The surface this antibody Fv covers is mostly helical: a long face near the N-terminus of the target, with neighboring helices on either side. The target is a nucleic acid-binding protein from Streptomyces, or possibly one domain of it. Every structure here is predicted, and every effect is a computed interface score that no experiment has confirmed.

The target sequence: MAATYDFPSDLLAGQEELRQVQGELSALLKRLPWSVEPLDGFSDDNGWRKIERPASPGWTADEQAEVEKLRQREHELAVFVSTHRYWAELTGADRMHARSRLKHTREETKESS

The starting Fv: VH: EVQLVQSGAEVKKPGASVKVSCKASGYTFTQFSIHWVRQAPGQGLEWMGRIYTAIDLTNYAQKFQGRVTMTRDTSISTAYMELSRLRSDDTAVYYCARTFFDYWGQGTLVTVSS VL: QSVLTQPPSVSEAPRQRVTISCSGSSSNIGSRSVHWYQQLPGKAPKLLIYYNDFRAAGVSDRFSGSKSGTSASLAISGLQSEDEADYYCAATDSSTLRWVFGGGTKLTVL

Co-folded model of the target and the binder:
């Protein structure tokens, strides 16, 4: 690569930790019912259009607490990364490029051949 | 300087449990996860799981589900790995490591013999 | 068997170049960054290359990493006897959020 940045180890670890927490939160949300509140399902076939919604048991208190814990942690890590002292060592365009480079280290493309 | 210092070597009998500690220094312990990796003699590295030290959330390799428990004590910046129902093929060096394995502990030899 | 496949061993003469391959799948190397670790005999592993091609602090520019599709490579040029070690690739699996290591490659400098 043409430009390389010597990212501090705690900034790299923070970015990786953020990625991991975001993954956990995403995986949890995919496993949870589609609504936080319990809702009955319904099916309405009025001869013109069929409308369906599955029932949702809602989220348990433990599930809500786990989501809140992960969201709070995600926020803390995002703040840690975005306010890291390393960024003050860079100016304007270099700072923007370095931030983009750090963010994209986890999003490597697949099309190389 | 980031350091991860592990507890000393252990000898155990089959059926017992072992608990290895990993004390972190040189960074804010709750900022980053701790992983546990083991290496049987002459074998490769085997990821066992991780604990998110800030929120006490764990993710274990499927092979160790039900036998491994990872905990931490934030007041002394220490992570723990406990492996139960030991058998001879659990003989290995057990390592702790930070986040993406940027820093590793020195390793703890656990020998399981009858 | 390892989720990430590495050759069990490679060897090459001093001052030459060697590559170590790491083959995975779309759910790991295909979608996530690869990291490389060096383990000298009797020592803990040490981070060598992170996020595909960044060298860790203090690592010689003789070491380089690359990734293409679902495979990654570690290249070592100007081989020295001190490079004799086991080398491991690692990545997360995007579907399970678990880490996986390659089986390791023993490098012998002839």
């Amino acid at each position: 690569m043409a430009a390389t940045y010597d990212f501090p180890s705690d900034l790299l670890a923070g970015q990786e930790e953020l990625r991991q927490v975001q993954g956990e939160l995403s995986a949890l949300l995919k496993r949870l019912p589609w609504s936080v509140e319990p809702l009955d399902g319904f099916s309405d076939d009025n001869g013109w259009r069929k409308i369906e919604r599955p029932a949702s048991p809602g989220w348990t208190a433990d599930e809500q607490a786990e989501v809140e814990k992960l969201r709070q942690r995600e926020h803390e890590l995002a703040v840690f990364v975005s306010t890291h002292r390393y960024w003050a060592e860079l100016t304007g365009a270099d700072r923007m490029h370095a931030r983009s480079r750090l963010k994209h280290t986890r999003e490597e493309t697949k099309e190389s051949s | 300087e980031v350091q991860l210092v592990q507890s000393g070597a252990e000898v155990k009998k089959p059926g017992a449990s072992v608990k290895v500690s990993c004390k972190a220094s040189g960074y804010t312990f709750t900022q980053f996860s701790i992983h546990w990796v083991r290496q049987a003699p002459g074998q490769g590295l085997e990821w066992m799981g991780r604990i998110y030290t800030a929120i006490d959330l764990t993710n274990y390799a499927q092979k160790f589900q039900g036998r491994v428990t990872m905990t931490r004590d934030t007041s002394i910046s220490t992570a723990y790995m406990e492996l139960s129902r030991l058998r001879s093929d659990d003989t290995a060096v057990y390592y702790c490591a930070r986040t993406f394995f940027d820093y590793w502990g020195q390793g703890t030899l656990v020998t399981v013999s009858s | 068997q390892s989720v990430l496949t590495q050759p069990p061993s490679v060897s090459e003469a001093p001052r030459q170049r060697v590559t170590i391959s790491c083959s995975g799948s779309s759910s790991n190397i295909g979608s996530r960054s690869v990291h490389w670790y060096q383990q000298l005999p009797g020592k803990a592993p040490k981070l060598l290359i992170y996020y595909n091609d960044f060298r860790a602090a203090g690592v010689s520019d003789r070491f380089s990493g690359s990734k293409s599709g679902t495979s990654a490579s570690l290249a070592i040029s100007g081989l020295q006897s001190e490079d004799e070690a086991d080398y491991y690739c690692a990545a997360t699996d995007s579907s399970t959020l678990r880490w996986v290591f390659g089986g390791g490659t023993k490098l012998t400098v002839l």

Numbering runs sequentially along each chain, with no antibody scheme. Binder residues are called heavy-chain or light-chain, and the residues they contact belong to the target. At the start, the heavy chain lies along the target's L12 to E24 and reaches across to R73, while the light chain extends toward F7 and R101. Each trial is compared with the parent, the best design up to that point.

Trial 1 is heavy-chain A54L + L57V, and predicted affinity is far lower. In the parent, A54 rests against R73 and L57 against E24. The variant cannot be placed on the target with confidence, so it offers no new contacts to read. Leucine may crowd R73, or the shorter valine may fall short of E24.

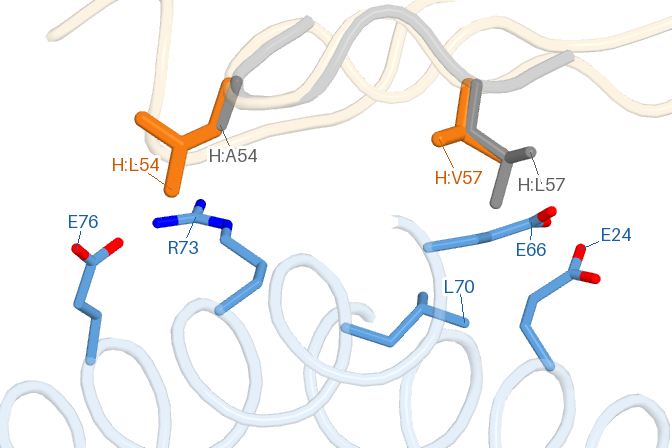
Heavy-chain A54L + L57V on the parent's pose near E24, L70 and R73, with old side chains gray, new ones orange and target residues blue. The close-ups each come from a single predicted structure, whose polar contacts are dashed; only those that persist from model to model count as bonds in the text.

Trial 2, heavy-chain R50I + D102Y, is far inferior by the score. R50 forms a salt bridge with E24 and a hydrogen bond to Q20, and isoleucine can supply neither. D102 only grazes S9 and A13. The variant's position is uncertain, but the lost arginine is the likelier cause.

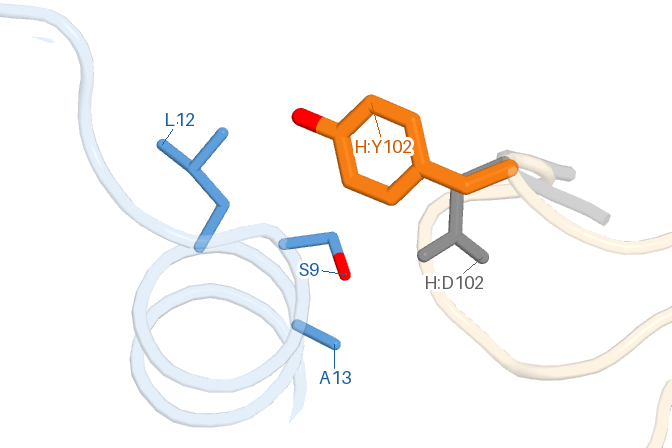
Heavy-chain D102Y on the parent's pose, beside S9, L12 and A13.

In trial 3, heavy-chain I55Y + N59S is predicted to be very harmful. I55 lies against L70 and the side chains of K69 and R73, whose long carbon stems can accommodate a nonpolar partner. N59 hydrogen-bonds to E24. A ring may be too bulky and serine too short, though no reliable pose emerges to tell us.

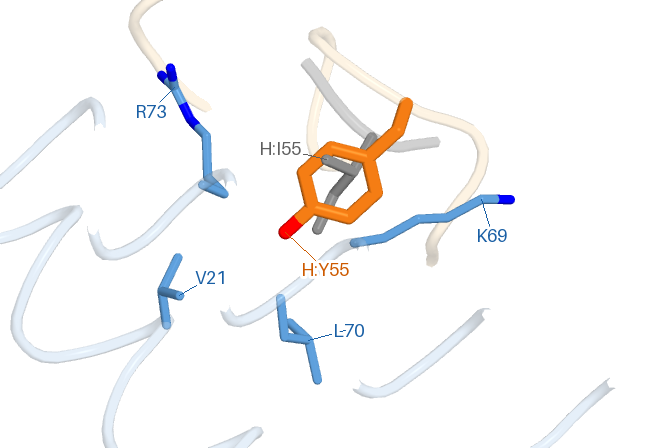
Heavy-chain I55Y with V21, K69, L70 and R73.

Trial 4 brings heavy-chain L57K + Y103R, and predicted affinity is much lower. L57 touches E24, and Y103 just brushes S9. Lysine beside a glutamate looks attractive on paper, yet the model finds no dependable arrangement, and the parent's contacts do not explain why.

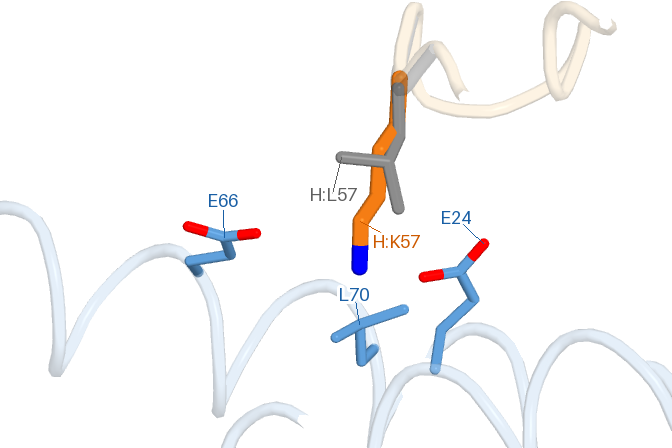
Heavy-chain L57K on the parent's pose, near E24, E66 and L70.

Trial 5, heavy-chain I55D + F100L, is greatly inferior by the score. Aspartate puts a charge where I55 meets L70 and its basic neighbors. Leucine trims the side chain that covers L12, A13 and E16 but keeps it hydrophobic. The docking is uncertain, and this trial alone cannot separate the two.

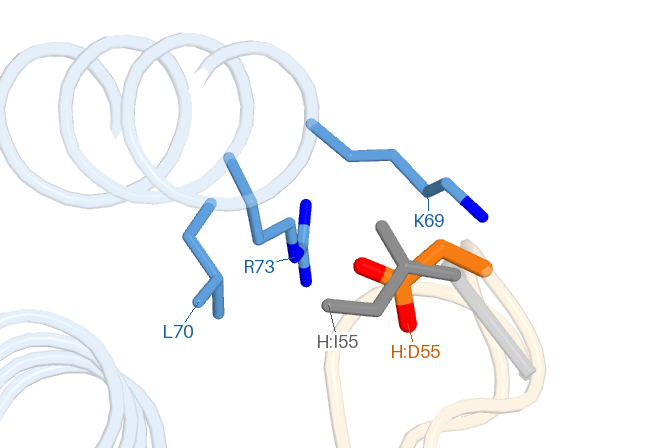
Heavy-chain I55D on the parent's pose, facing K69, L70 and R73.

For trial 6, heavy-chain R50V + Y52Q, predicted affinity is far lower. Both original residues engage E24, and the Y52 ring also lies across Q20 and V21. Giving up the charge and the ring together plausibly explains why no convincing complex forms in the model.

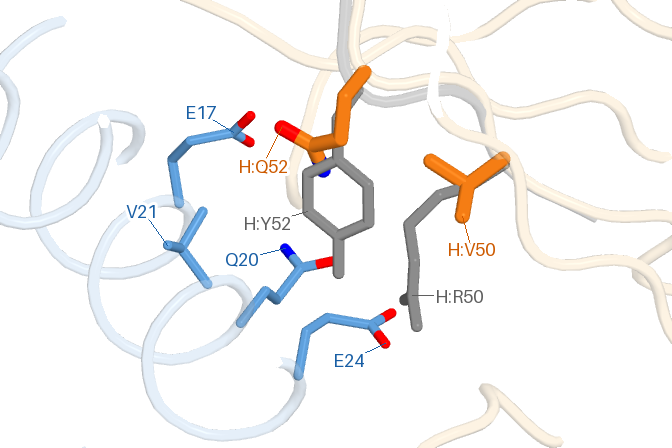
Heavy-chain R50V + Y52Q on the parent's pose, with E17, Q20, V21 and E24.

Trial 7 is heavy-chain Y52F + F100Y, which is predicted to be very harmful. One ring loses the hydroxyl that bonds to E24, while the other gains a hydroxyl near the nonpolar L12 and A13. Either could be costly, and the variant has no trustworthy pose to settle it.

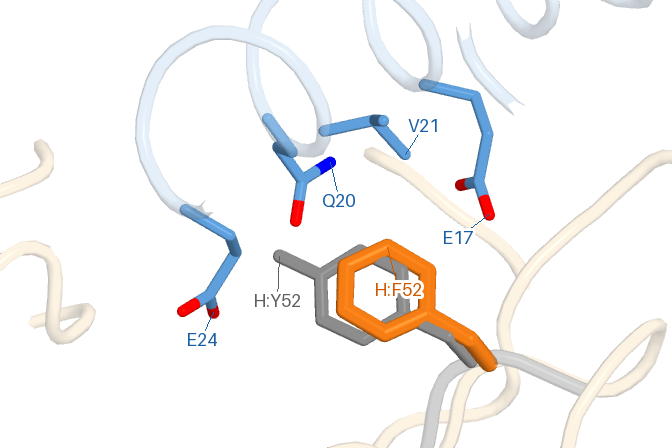
Heavy-chain Y52F on the parent's pose, with E17, Q20, V21 and E24.

Trial 8, heavy-chain I55V + light-chain D53Q, is far inferior by the score. Valine shortens the side chain against K69, L70 and R73, and neutral glutamine cannot keep D53's salt bridge with R101. The variant is not reliably positioned, so the lost charge pair is only a suspect.

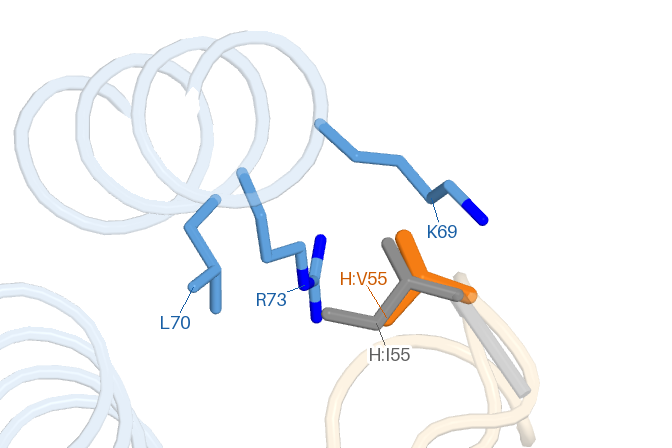
Heavy-chain I55V on the parent's pose, beside K69, L70 and R73.

With heavy-chain T53I + T99V, in trial 9, predicted affinity is higher. Position 53 has no steady target contact before or after. V99 keeps threonine's contacts with A13 and E16 and adds E17, which heavy-chain Y52 now touches too. Heavy-chain F100 leaves A13, and light-chain R32 no longer sits close to the like-charged R19. A methyl in place of a hydroxyl may suit the surface around A13, although I53 could be helping indirectly. Both substitutions enter the parent.

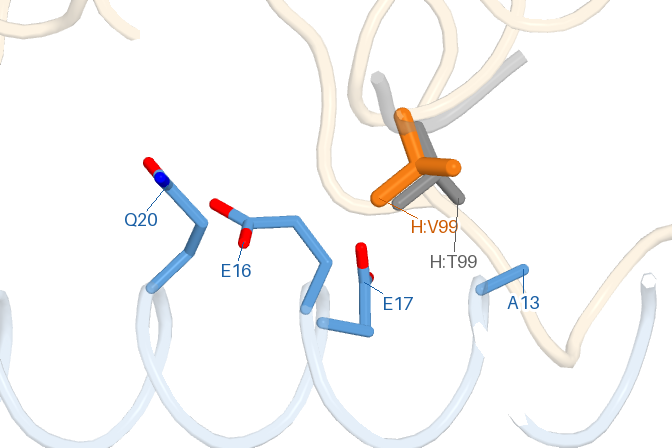
Heavy-chain T99V against A13, E16, E17 and Q20.

Trial 10, heavy-chain S33Y + R50Y, is predicted to be very harmful. Y33 keeps the backbone hydrogen bond to E17 and lies against E17 and Q20, but serine's side-chain bond is gone. Y50 hydrogen-bonds to Q20 and E24 with no salt bridge. Nearby, heavy-chain Y52 loses Q20, and L57 shifts from E24 to E66 and L70. The new rings seem to displace their neighbors while weakening the polar anchors.

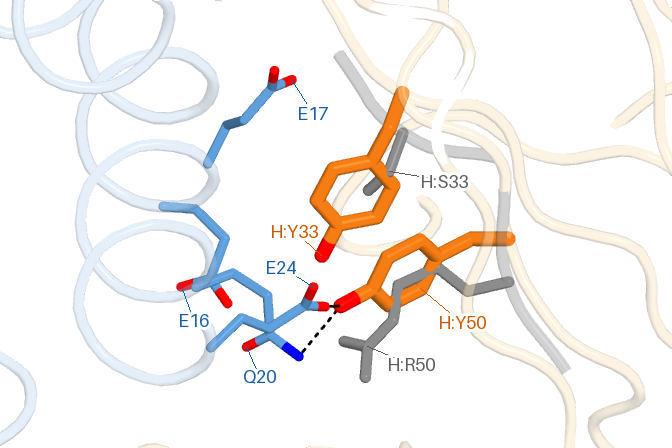
Heavy-chain S33Y + R50Y with E16, E17, Q20 and E24.

Trial 11 is heavy-chain F32L + Y52K, and it is inferior by the score. L32 keeps A13 and gains E17 but gives up D10 and G14. K52 forms a salt bridge with E17 and still touches Q20, V21 and E24, though without tyrosine's hydrogen bond to E24. The bonds from heavy-chain N59 to E24 and R50 to Q20 also vanish. The new charge pair apparently does not repay those losses.

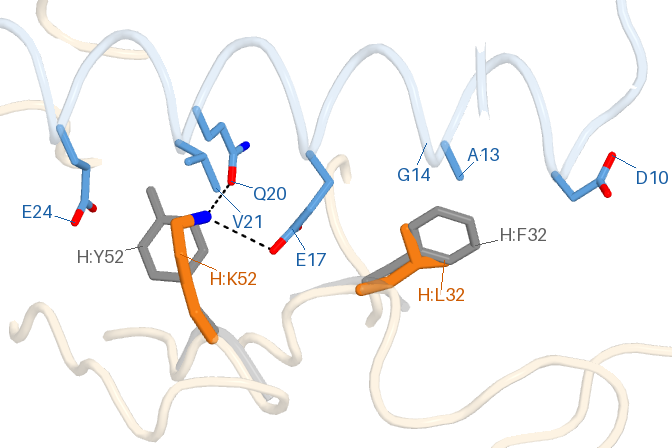
Heavy-chain F32L + Y52K along D10, A13, G14, E17, Q20, V21 and E24.

In trial 12, heavy-chain F100D + light-chain Y50R, predicted affinity is much lower. Both original rings contact L12, and F100 also meets E16. The model cannot settle on a placement, plausibly because charges now surround a leucine and the aspartate faces a glutamate.

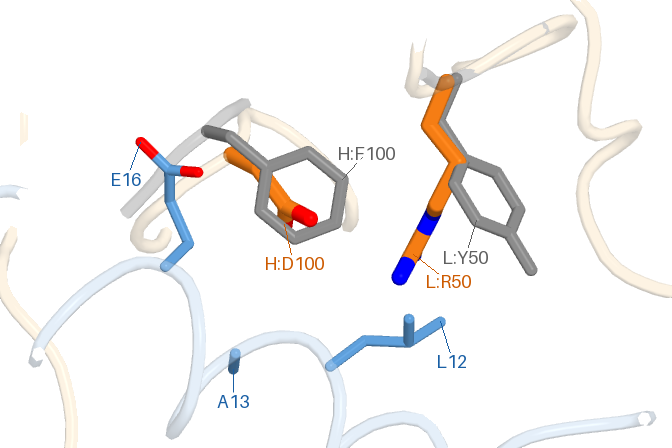
Heavy-chain F100D + light-chain Y50R on the parent's pose, around L12, A13 and E16.

Trial 13, heavy-chain A54F + I55V, is far inferior by the score. F54 still touches R73, and V55 keeps K69 and R73 while adding a backbone hydrogen bond to K69. Only the contact of heavy-chain V99 with E17 is lost, which hardly explains so large a drop. Since leucine at 54 also accompanies a steep fall, space there may be tight.

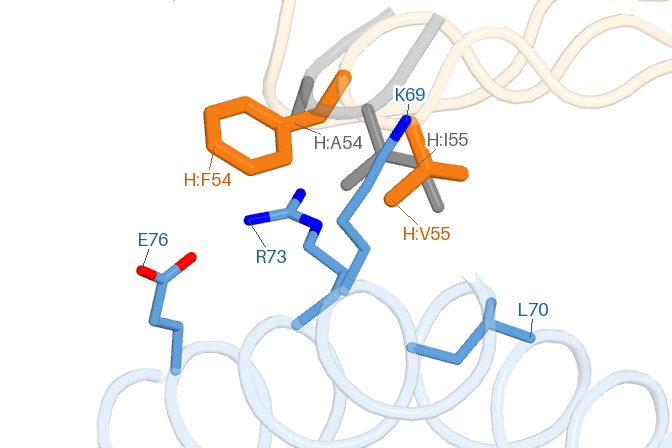
Heavy-chain A54F + I55V with K69, L70, R73 and E76.

Trial 14 pairs heavy-chain F100L + light-chain W99T and is predicted to be helpful. L100 contacts L12 and E16 just as phenylalanine does. The tryptophan only skims E16 and Q20, and threonine makes no steady contact. Heavy-chain R50 loses its hydrogen bond to Q20, and V99 its contact with E17. The contacts do not explain the gain, though smaller side chains may let the loops settle better. Both substitutions join the parent. Because F100L is tolerated here, I55D becomes the likelier problem in trial 5, albeit in a different background.

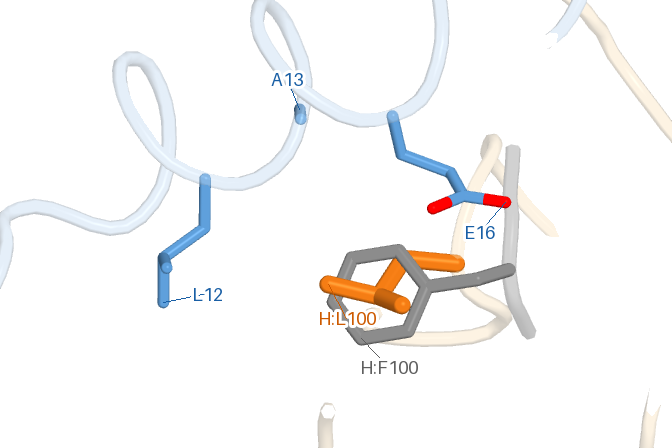
Heavy-chain F100L against L12, A13 and E16.

For trial 15, heavy-chain L100K + light-chain N52K, predicted affinity is far lower. In the parent, L100 covers L12 and E16, and N52 hydrogen-bonds to E108. Each lysine could in principle pair with a glutamate, yet no credible pose results. As with aspartate, a charge at 100 may be a poor partner for L12.

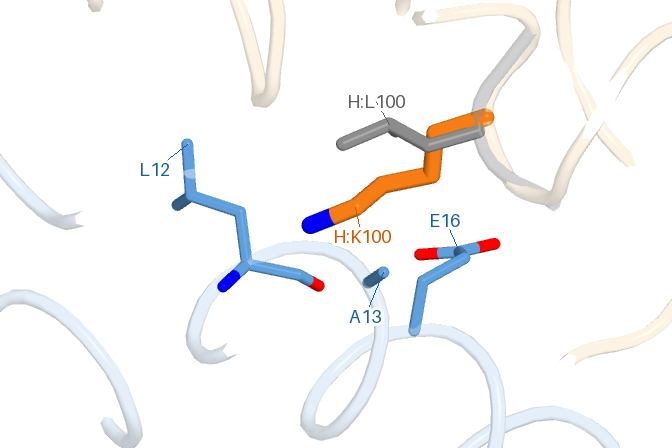
Heavy-chain L100K on the parent's pose, near L12, A13 and E16.

Trial 16, heavy-chain I55Q + light-chain F54R, is predicted to be very harmful. Glutamine makes the contact with K69 and R73 polar. Arginine replaces a ring lying against F7 and R101, and may repel R101. The variant's placement is too uncertain to check either idea.

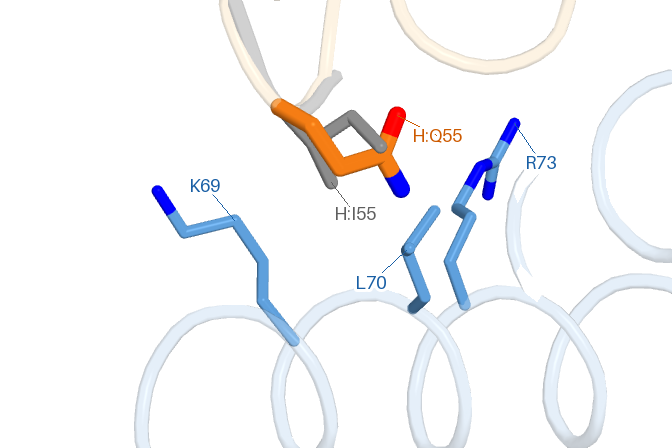
Heavy-chain I55Q on the parent's pose, beside K69, L70 and R73.

The best design is therefore the one from trial 14, carrying heavy-chain T53I + T99V + F100L and light-chain W99T. It is far superior to the start by the score, and its interface is predicted with confidence.

The final Fv: VH: EVQLVQSGAEVKKPGASVKVSCKASGYTFTQFSIHWVRQAPGQGLEWMGRIYIAIDLTNYAQKFQGRVTMTRDTSISTAYMELSRLRSDDTAVYYCARVLFDYWGQGTLVTVSS VL: QSVLTQPPSVSEAPRQRVTISCSGSSSNIGSRSVHWYQQLPGKAPKLLIYYNDFRAAGVSDRFSGSKSGTSASLAISGLQSEDEADYYCAATDSSTLRTVFGGGTKLTVL

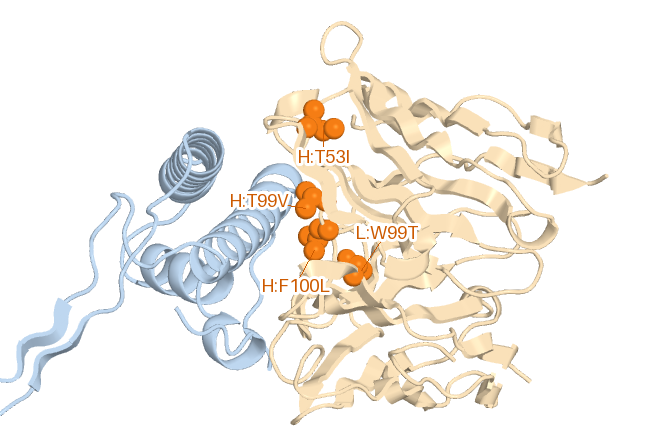
The final complex, with the target pale blue, the binder pale orange and the side chains that differ from the start as orange spheres.

So what does this target want? Every substitution comes with a partner, so these lessons are inferences. The predictions favor a polar network on the central helix: heavy-chain R50 supplying a positive charge to E24, Y52 and N59 hydrogen-bonding to the same glutamate, and a small S33 bonding to E17. Around L12 and A13 they favor uncharged, largely hydrophobic side chains, with aliphatic heavy-chain V99 and L100 flanked by the rings of heavy-chain F32 and light-chain Y50.

Toward the edges, they favor a small residue at heavy-chain 54 and isoleucine at 55 against R73, with light-chain D53 and F54 meeting R101. They disfavor bulk at heavy-chain 33 and 54, charge near L12, and giving up the established bonds to E24. Adding a lysine simply because a glutamate is nearby is never part of a predicted improvement here.